The site on this DUF3240 domain-containing protein from Stenotrophomonas pictorum posed a mixed chemical problem. An antibody Fv had to cover a largely helical patch of small and hydrophobic side chains while accommodating the charged and polar groups around it. Every structure and binding outcome below was computed, not measured.

Target: MMPRVRLCLTFPRSLEATISDVLIAAPGLPGFTLISVEGHGGDFVNASTAERVRGRMDQRVLWMLVDQEKHQQVLALLRATVVSNLVHWWLEPVLDGGQLA

Starting design: VH: QVQLVESGGGVVQPGRSLRLSCAASGFELKYFGMHWVRQAPGKGLEWVAVITDEGGKTSYIESVKGRFTISRDNSKNTLYLQMNSLRVEDTAVYYCALGHPAFGLGISNWGQGTLVTVSS VL: DVVMTQSPLSLAVTLGQPASISCRSTQSLLNSKGYYALNWFQQRPGQSPRRLIYKASKRASGVPDRFSGSESGTDFTLKISRVEAEDVGLYYCMQGLQVPPTFGQGTKVEIK

Folding the sequences together gives this model.
Amino acid sequence: MMPRVRLCLTFPRSLEATISDVLIAAPGLPGFTLISVEGHGGDFVNASTAERVRGRMDQRVLWMLVDQEKHQQVLALLRATVVSNLVHWWLEPVLDGGQLA
Amino acid sequence: QVQLVESGGGVVQPGRSLRLSCAASGFELKYFGMHWVRQAPGKGLEWVAVITDEGGKTSYIESVKGRFTISRDNSKNTLYLQMNSLRVEDTAVYYCALGHPAFGLGISNWGQGTLVTVSS
Amino acid sequence: DVVMTQSPLSLAVTLGQPASISCRSTQSLLNSKGYYALNWFQQRPGQSPRRLIYKASKRASGVPDRFSGSESGTDFTLKISRVEAEDVGLYYCMQGLQVPPTFGQGTKVEIK
């Protein structure tokens, strides 16, 4: 039995459409949750003019609850389409979960 | 970085065989369908064959059916094309191409190509 | 088989001016997930193809924003807003809806 993990991604707003397109269209993946956030303290090389003026980055956090081995599939699918070192990912262990009903 | 590198091309006489390989790096090939696409000198792109991510289904362009076999070894991260009974009209640069499951039969990435010349 | 027809087959453009390439499908490319299974590829001289546009209108990662794609029914258009020297080469549309996947004939773009 594969332990479940939460796969988390962070990335700039500019990659939201590309990443979402892959994860929605690819067969056999669970749904995901997407949150708009502000990035602080980072490099502004890829920042928009508005982001440079504000001194913060418009970013996204994305979560998927997956069997541990399935995260490798998600990463492989994204790596084939996204050319960017601004996508960061990590896994968080999930102790227990399920549908309430 | 995702890379696909073809090898095994060369000059052969009609009726002979060649085996092409495509080595993938920077990602695991096992999650993708794979294509071979060819381009005859001075001509356009022509799709040749496709194989599913697990290798269970294959399809070929009619002109190569029974002569060409697409296969894969996911443990070696490698795609193959066995080309038998080669004909002059098979002369082309052969590209391996990544079939991304999010895009149907769409191609997301291409290799550098390997030249196959069939001449007497 | 789905036939893809490109026009023009050859296009000479002045540097800095726009270019437009059309591609027509013999049938609808709208798939069951609600997108058009139409790709555009660029092949620079001596190089392998690279993906420019997917889903008819979405730019692939790393593609300059001077490239855009659009669709109207079974008609698809690739536009380059200001042609640069590096844009010389062959451009292909491809349908990825059904086997066999099929390409247009290609459009050669040159600088006048």
């Amino acid at each position: 039995m594969m332990p479940r993990v939460r796969l988390c991604l962070t990335f700039p707003r500019s990659l939201e459409a590309t990443i979402s397109d892959v994860l929605i269209a690819a067969p056999g993946l669970p749904g995901f949750t997407l949150i708009s956030v502000e990035g602080h303290g980072g490099d502004f090389v890829n920042a928009s003019t508005a982001e440079r003026v504000r001194g913060r980055m418009d970013q996204r956090v994305l979560w998927m609850l997956v069997d541990q081995e399935k995260h490798q599939q998600v990463l492989a699918l994204l790596r084939a389409t996204v050319v960017s070192n601004l996508v960061h990912w990590w896994l968080e262990p999930v102790l227990d979960g399920g549908q309430l009903a | 970085q995702v890379q696909l590198v073809e090898s095994g091309g060369g000059v052969v006489q009609p009726g002979r065989s060649l085996r092409l390989s495509c080595a993938a790096s920077g990602f695991e090939l096992k999650y993708f369908g794979m294509h071979w696409v060819r381009q005859a000198p001075g001509k356009g792109l022509e799709w040749v064959a496709v194989i599913t991510d697990e290798g269970g289904k294959t399809s070929y362009i009619e002109s190569v059916k029974g002569r060409f076999t697409i296969s894969r070894d996911n443990s070696k991260n490698t795609l193959y094309l066995q080309m038998n009974s080669l004909r002059v009209e098979d002369t082309a640069v052969y590209y391996c191409a990544l079939g991304h499951p999010a895009f149907g039969l769409g191609i997301s990435n291409w290799g550098q190509g390997t030249l196959v010349t069939v001449s007497s | 088989d789905v036939v893809m027809t490109q026009s023009p087959l050859s296009l000479a453009v002045t540097l800095g001016q726009p270019a437009s390439i059309s591609c027509r499908s013999t049938q609808s490319l709208l798939n069951s997930k609600g997108y058009y299974a139409l790709n555009w590829f660029q092949q620079r001289p001596g190089q392998s193809p690279r993906r420019l546009i997917y889903k008819a209108s979405k730019r692939a990662s790393g593609v300059p924003d001077r490239f855009s794609g659009s669709e109207s029914g079974t008609d698809f258009t690739l536009k380059i807003s200001r042609v640069e020297a590096e844009d010389v080469g062959l451009y292909y549309c491809m349908q990825g809806l059904q086997v066999p996947p099929t390409f247009g004939q290609g459009t050669k773009v040159e600088i006048k």

H: and L: mark the binder's heavy and light chains, each numbered sequentially rather than by an antibody scheme. Unprefixed residues belong to the target.

## Round 1

The substitutions were H:glycine 26 to histidine and L:lysine 33 to methionine. H:Gly26 grazed Arg79, and L:Lys33 hydrogen-bonded to the Ala25 backbone. The pair was flagged for a predicted affinity loss. No reliable pose emerged. Methionine's side chain cannot donate a hydrogen bond, though losing glycine's flexibility may also have mattered.

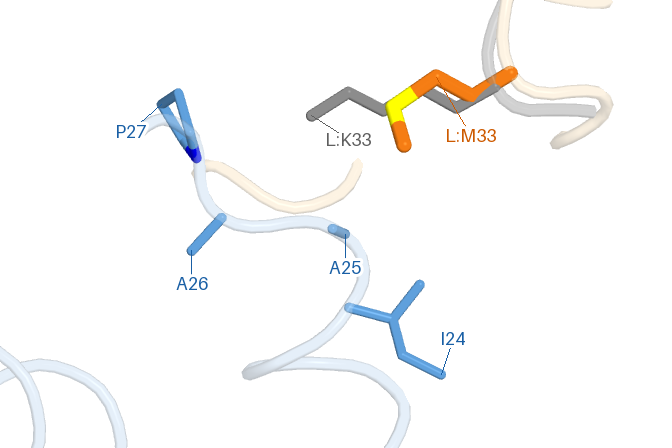
L:lysine 33 to methionine, overlaid on the earlier pose near Ile24 through Pro27, with the old side chain gray, the new orange and the target blue. Dashes in these pictures mark polar contacts in a single prediction; the text counts only contacts that most of the models share.

## Round 2

H:proline 101 to glycine was paired with H:alanine 102 to leucine. The proline lay against Pro27 and Leu77, the alanine against Val22, Ala25 and Ala26. As modeled, the pair appeared to impair binding severely. The complex was uncertain. Glycine may have slackened the H3 loop and removed hydrophobic surface, but this round could not separate the substitutions.

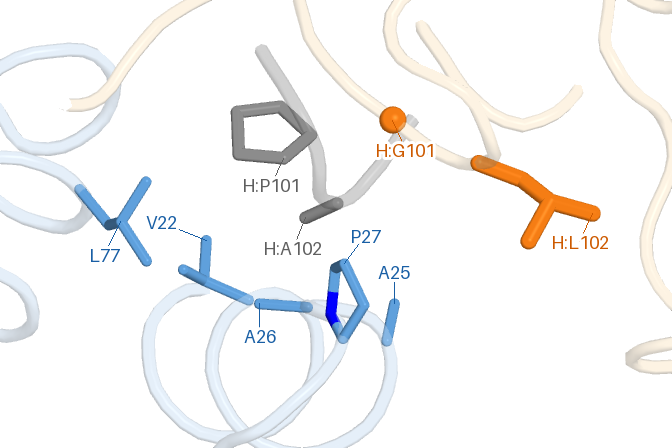
H:proline 101 to glycine and H:alanine 102 to leucine, overlaid on the earlier pose near Val22, Ala25, Pro27 and Leu77.

## Round 3

L:tyrosine 54 to histidine and L:lysine 58 to asparagine replaced a hydrogen bond and a salt bridge, respectively, to Asp21. Engineered into the working design, they were predicted to roughly preserve binding. L:His54 made no steady contact, while L:Asn58 hydrogen-bonded to Asp21. That bond and the remaining L:Lys55 salt bridge perhaps sufficed. The pair was not kept.

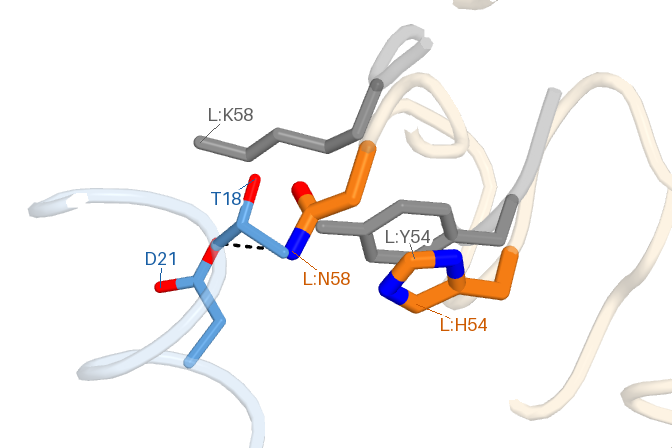
L:tyrosine 54 to histidine and L:lysine 58 to asparagine, with Thr18 and Asp21.

## Round 4

H:aspartate 53 to glutamate and L:alanine 60 to leucine changed residues with no steady target contact. Relative to the working design, predicted binding improved, and both were kept. H:Glu53 stayed clear of the target, L:Leu60 brushed Thr81, and H:His100 traded packing against Thr81 for a hydrogen bond. A better fit there was plausible, but the evidence was thin.

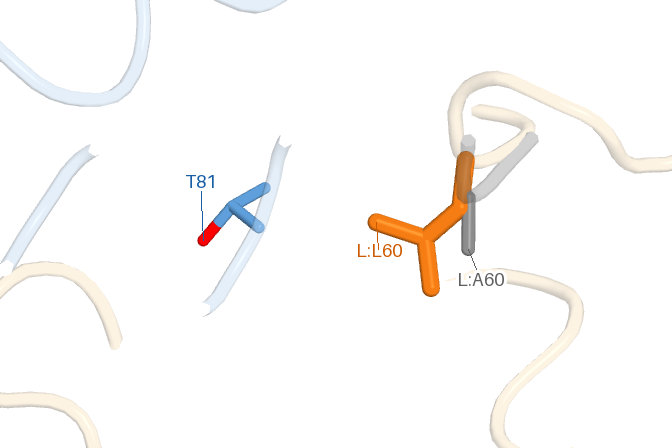
L:alanine 60 to leucine, with Thr81.

## Round 5

Next came H:tyrosine 31 to aspartate and L:leucine 60 to phenylalanine. The tyrosine covered Gln72, Gln73 and Ala76, and the leucine skimmed Thr81. The model suggested far lower affinity than before. It could not place the binder reliably. Aspartate probably covered the helix poorly, though phenylalanine might also have crowded the interface.

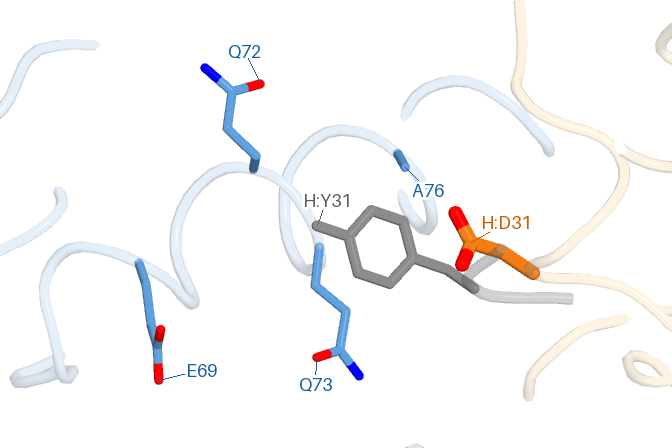
H:tyrosine 31 to aspartate, with Glu69, Gln72, Gln73 and Ala76.

## Round 6

H:tyrosine 31 to aspartate, at the same helix contact, now accompanied L:serine 61 to tyrosine, where the serine lightly touched Leu15 and Thr18. The flag was for a large predicted affinity loss. Again the pose was unresolved. Suspicion fell on the shared aspartate, although it was never tested alone.

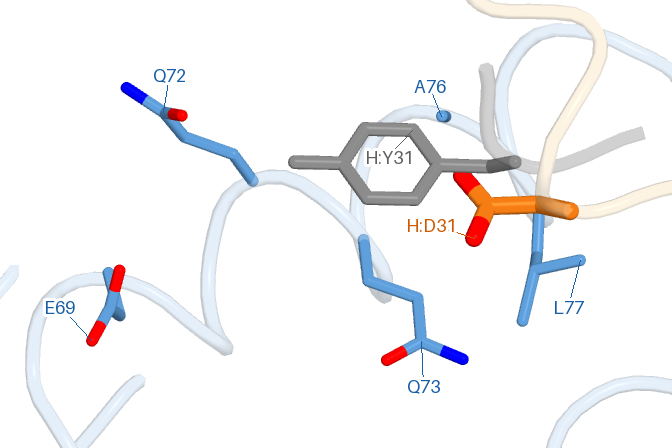
H:tyrosine 31 to aspartate, with Glu69, Gln72, Gln73, Ala76 and Leu77.

## Round 7

This round combined H:glycine 26 to aspartate, H:tyrosine 31 to glutamate and H:histidine 100 to tyrosine. H:Gly26 grazed Arg79, H:Tyr31 covered its helix, and H:His100 rested on Leu77, hydrogen-bonding to its backbone and to Thr81. The modeled combination appeared to weaken binding greatly. No dependable complex formed. Tyrosine might not have reproduced histidine's bonding geometry, and either acid could have contributed.

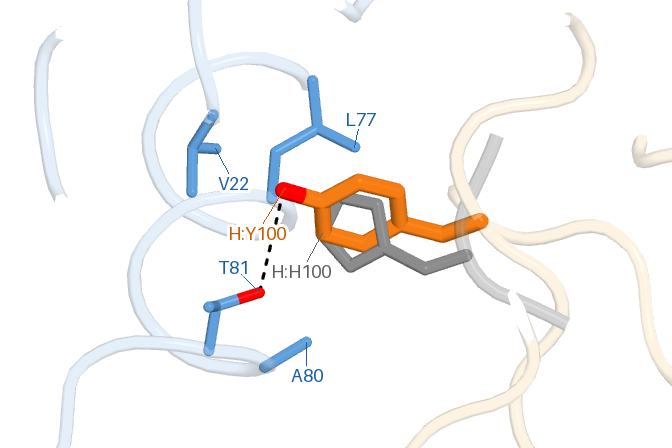
H:histidine 100 to tyrosine, with Val22, Leu77, Ala80 and Thr81.

## Round 8

L:tyrosine 54 to arginine came with L:serine 61 to histidine. The tyrosine hydrogen-bonded to Asp21, and the serine brushed Leu15 and Thr18. Built into the working design, they loosened predicted binding sharply. The pose was uncertain. Arginine may have crowded positive charge beside L:Lys55 and L:Lys58, or histidine may have lacked room.

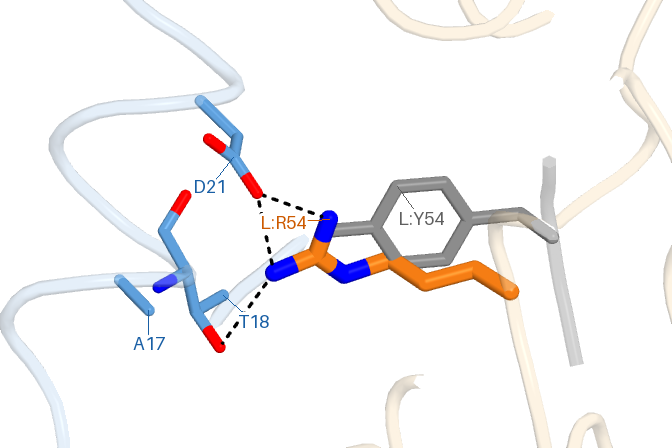
L:tyrosine 54 to arginine, with Ala17, Thr18 and Asp21.

## Round 9

H:alanine 102 to leucine was joined by L:lysine 58 to arginine. The alanine contacted Val22, Ala25 and Ala26, and the lysine paired with Asp21. Against the working design, computed binding improved, and both were carried forward.

L:Arg58 kept the salt bridge. H:Leu102 reached Asp21, Val22 and Thr81, while H:Pro101 picked up Ala25 and Ala26. Hydrogen bonds from H:His100 to Thr81 and H:Asn109 to Ala80 disappeared, so fuller hydrophobic packing possibly outweighed them. Leucine's fit here pointed to the lost proline as the likelier problem in round 2.

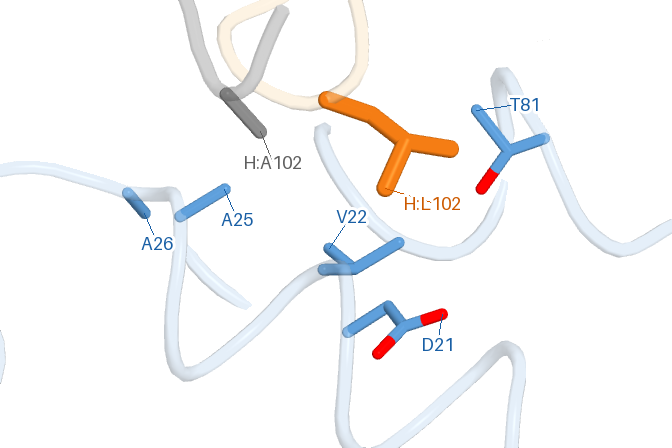
H:alanine 102 to leucine, with Asp21, Val22, Ala25, Ala26 and Thr81.

## Round 10

The substitutions were H:leucine 102 to isoleucine, L:tyrosine 54 to tryptophan and L:lysine 55 to leucine. All the old residues touched Asp21, L:Tyr54 with a hydrogen bond and L:Lys55 with a salt bridge; H:Leu102 also met Val22 and Thr81. The model put affinity far lower. No trustworthy pose resulted. Surrounding a carboxylate with more hydrophobic groups was a plausible cause.

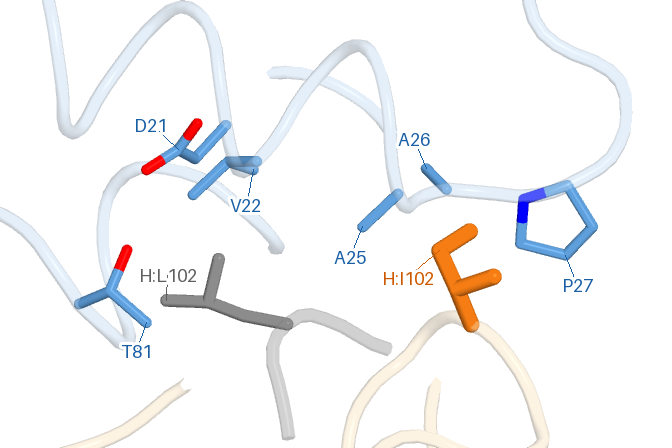
H:leucine 102 to isoleucine, overlaid on the earlier pose near Asp21, Val22, Ala25 and Thr81.

## Round 11

H:leucine 98 to phenylalanine, H:histidine 100 to tyrosine, H:leucine 102 to isoleucine and L:tyrosine 35 to arginine went in together. H:Leu98 grazed Ala80 and L:Tyr35 grazed Ala25. H:His100 and H:Leu102 shared Val22 and Thr81, also reaching Leu77 and Asp21, respectively. The set was flagged for a steep predicted affinity loss. Its placement was unresolved. Larger rings and altered branching may have distorted H3.

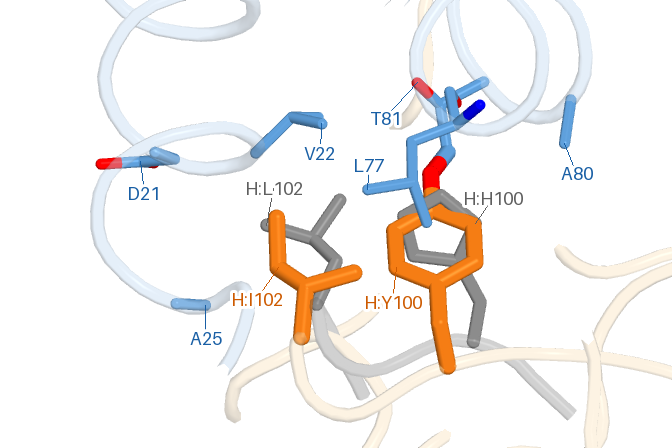
H:histidine 100 to tyrosine and H:leucine 102 to isoleucine, with Asp21, Val22, Leu77 and Thr81.

## Round 12

This round made H:tyrosine 31 to histidine, H:proline 101 to valine, H:asparagine 109 to aspartate and L:arginine 58 to glycine. In order, the old residues hydrogen-bonded to Gln72, lay across Ala25 through Pro27 and Leu77, brushed Ala80, and paired with Asp21. What was modeled appeared to impair binding badly. With no reliable pose and several contacts disturbed at once, no single cause stood out.

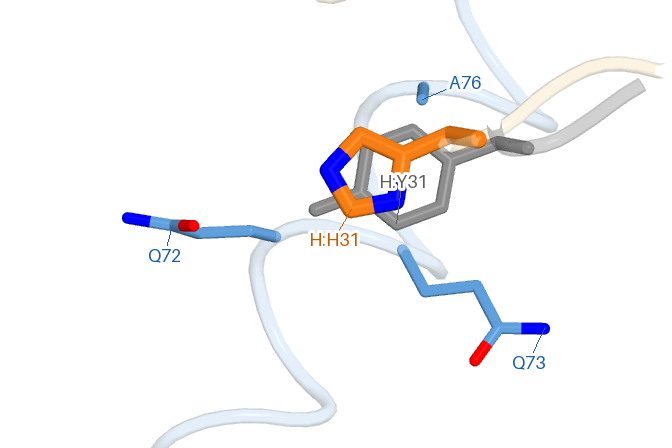
H:tyrosine 31 to histidine, with Gln72, Gln73 and Ala76.

## Round 13

H:leucine 29 to isoleucine, H:lysine 57 to aspartate, H:glycine 99 to arginine and H:leucine 105 to valine all replaced residues without steady target contacts. Introduced into the working design, they tightened predicted binding and were kept.

The new residues made no steady contacts either. H:Asn109 regained its hydrogen bond to the Ala80 backbone and H:Val2 returned to Arg79, while H:Leu102 left Thr81. An indirect effect on loop shape was possible, but the contacts did not explain the gain.

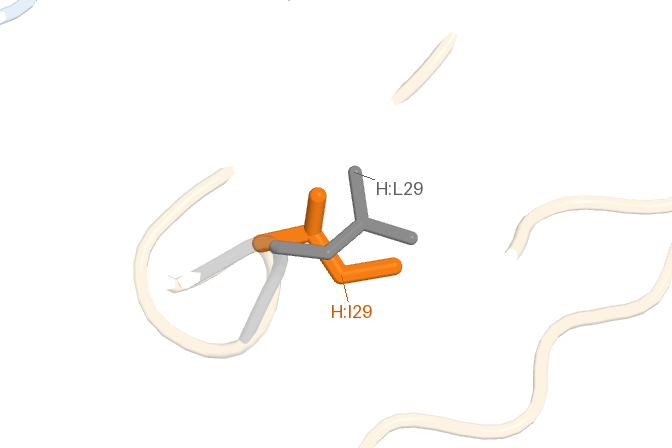
H:leucine 29 to isoleucine, with no target residue close enough to draw.

## Round 14

H:asparagine 109 to leucine was paired with L:leucine 60 to histidine. The asparagine hydrogen-bonded to the Ala80 backbone, and the leucine skimmed Thr81. Relative to the working design, predicted binding deteriorated. Both replacements only brushed those residues. H:Tyr31 lost its Gln72 hydrogen bond, and H:Pro101 left Ala25 and Ala26, though H:Leu102 gained Ala25. Losing the amide may have let the binder shift.

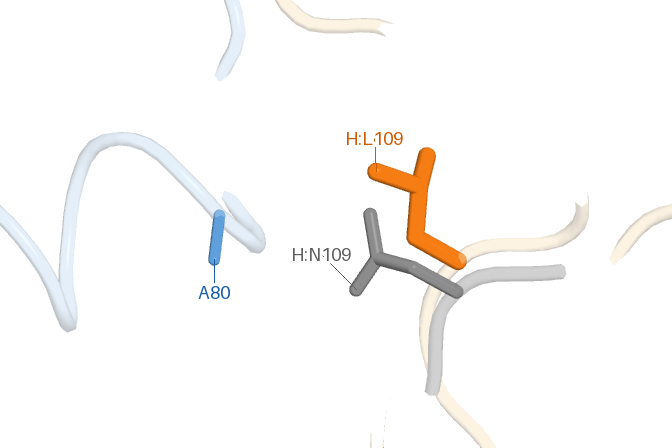
H:asparagine 109 to leucine, with Ala80.

## Round 15

Here the substitutions were H:tyrosine 31 to histidine, H:histidine 100 to phenylalanine and L:arginine 58 to methionine. The old residues hydrogen-bonded to Gln72, hydrogen-bonded to the Leu77 backbone and salt-bridged Asp21, respectively. The model suggested much lower affinity. The complex was poorly defined. Phenylalanine and methionine lack side-chain donors, and histidine might have fallen short of Gln72.

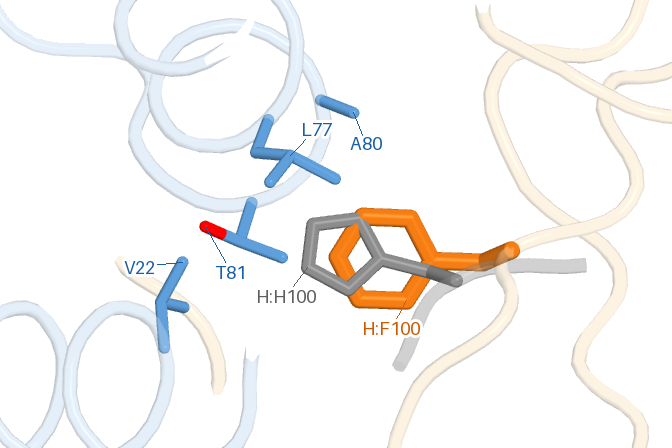
H:histidine 100 to phenylalanine, with Val22, Leu77, Ala80 and Thr81.

## Round 16

H:isoleucine 107 to valine, L:tyrosine 35 to phenylalanine and L:alanine 37 to tyrosine changed positions that then had no steady target contact. The set was flagged for a predicted affinity gain and kept.

Of the new residues, only L:Phe35 engaged the target, resting against Ile24. H:Leu102 recovered Thr81, while H:Val2 left Arg79 and L:Arg51 lost a hydrogen bond to the Thr81 backbone. The added hydrophobic contact may have helped, although it was not isolated.

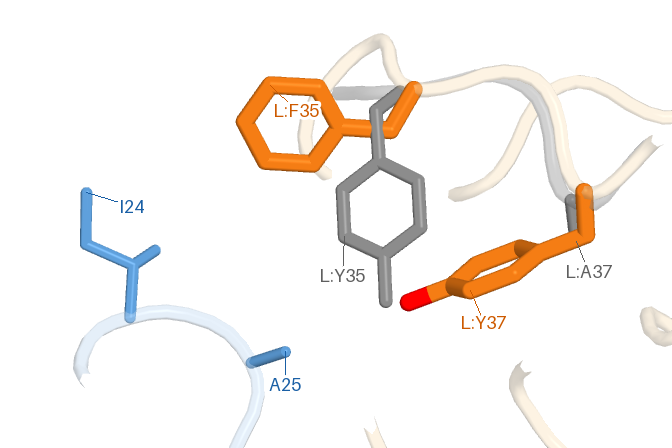
L:tyrosine 35 to phenylalanine and L:alanine 37 to tyrosine, with Ile24 and Ala25.

## What the target favored

Round 16 gave the best design, carrying the substitutions from rounds 4, 9, 13 and 16. Its interface was confidently modeled, and its predicted binding was far better than the starting design's.

Final design: VH: QVQLVESGGGVVQPGRSLRLSCAASGFEIKYFGMHWVRQAPGKGLEWVAVITEEGGDTSYIESVKGRFTISRDNSKNTLYLQMNSLRVEDTAVYYCALRHPLFGVGVSNWGQGTLVTVSS VL: DVVMTQSPLSLAVTLGQPASISCRSTQSLLNSKGFYYLNWFQQRPGQSPRRLIYKASRRLSGVPDRFSGSESGTDFTLKISRVEAEDVGLYYCMQGLQVPPTFGQGTKVEIK

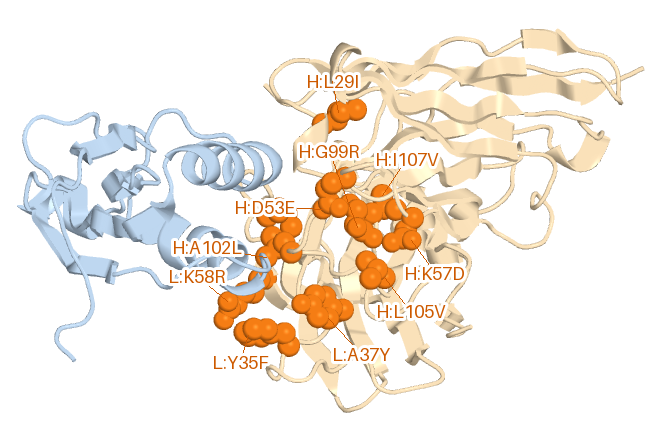
The final complex, with the target pale blue, the binder pale orange and the side chains changed from the start as orange spheres.

The predictions favored a close-fitting H3 loop over Val22, Leu77 and Thr81, with hydrogen-bonding histidine at H:100, rigid proline at H:101 and leucine at H:102. Aromatic residues flanked it: H:Tyr31 on Gln72, Gln73 and Ala76, H:Phe32 on Ala76, Leu77 and Ala80, and L:Phe35 on Ile24.

Asp21 was best served by donors and positive charge from L:Tyr54, L:Lys55 and L:Arg58, although a neutral donor at L:58 was tolerated. H:Asn109 and L:Arg51 hydrogen-bonded to the Ala80 backbone, and L:Lys33 to that of Ile24.

The predictions disfavored variants that replaced H:Tyr31, H:His100 or H:Pro101, enlarged L:Ser61, or exchanged donors facing Asp21 or the target backbone for nonpolar side chains. Because substitutions always came in groups, these preferences remained inferences.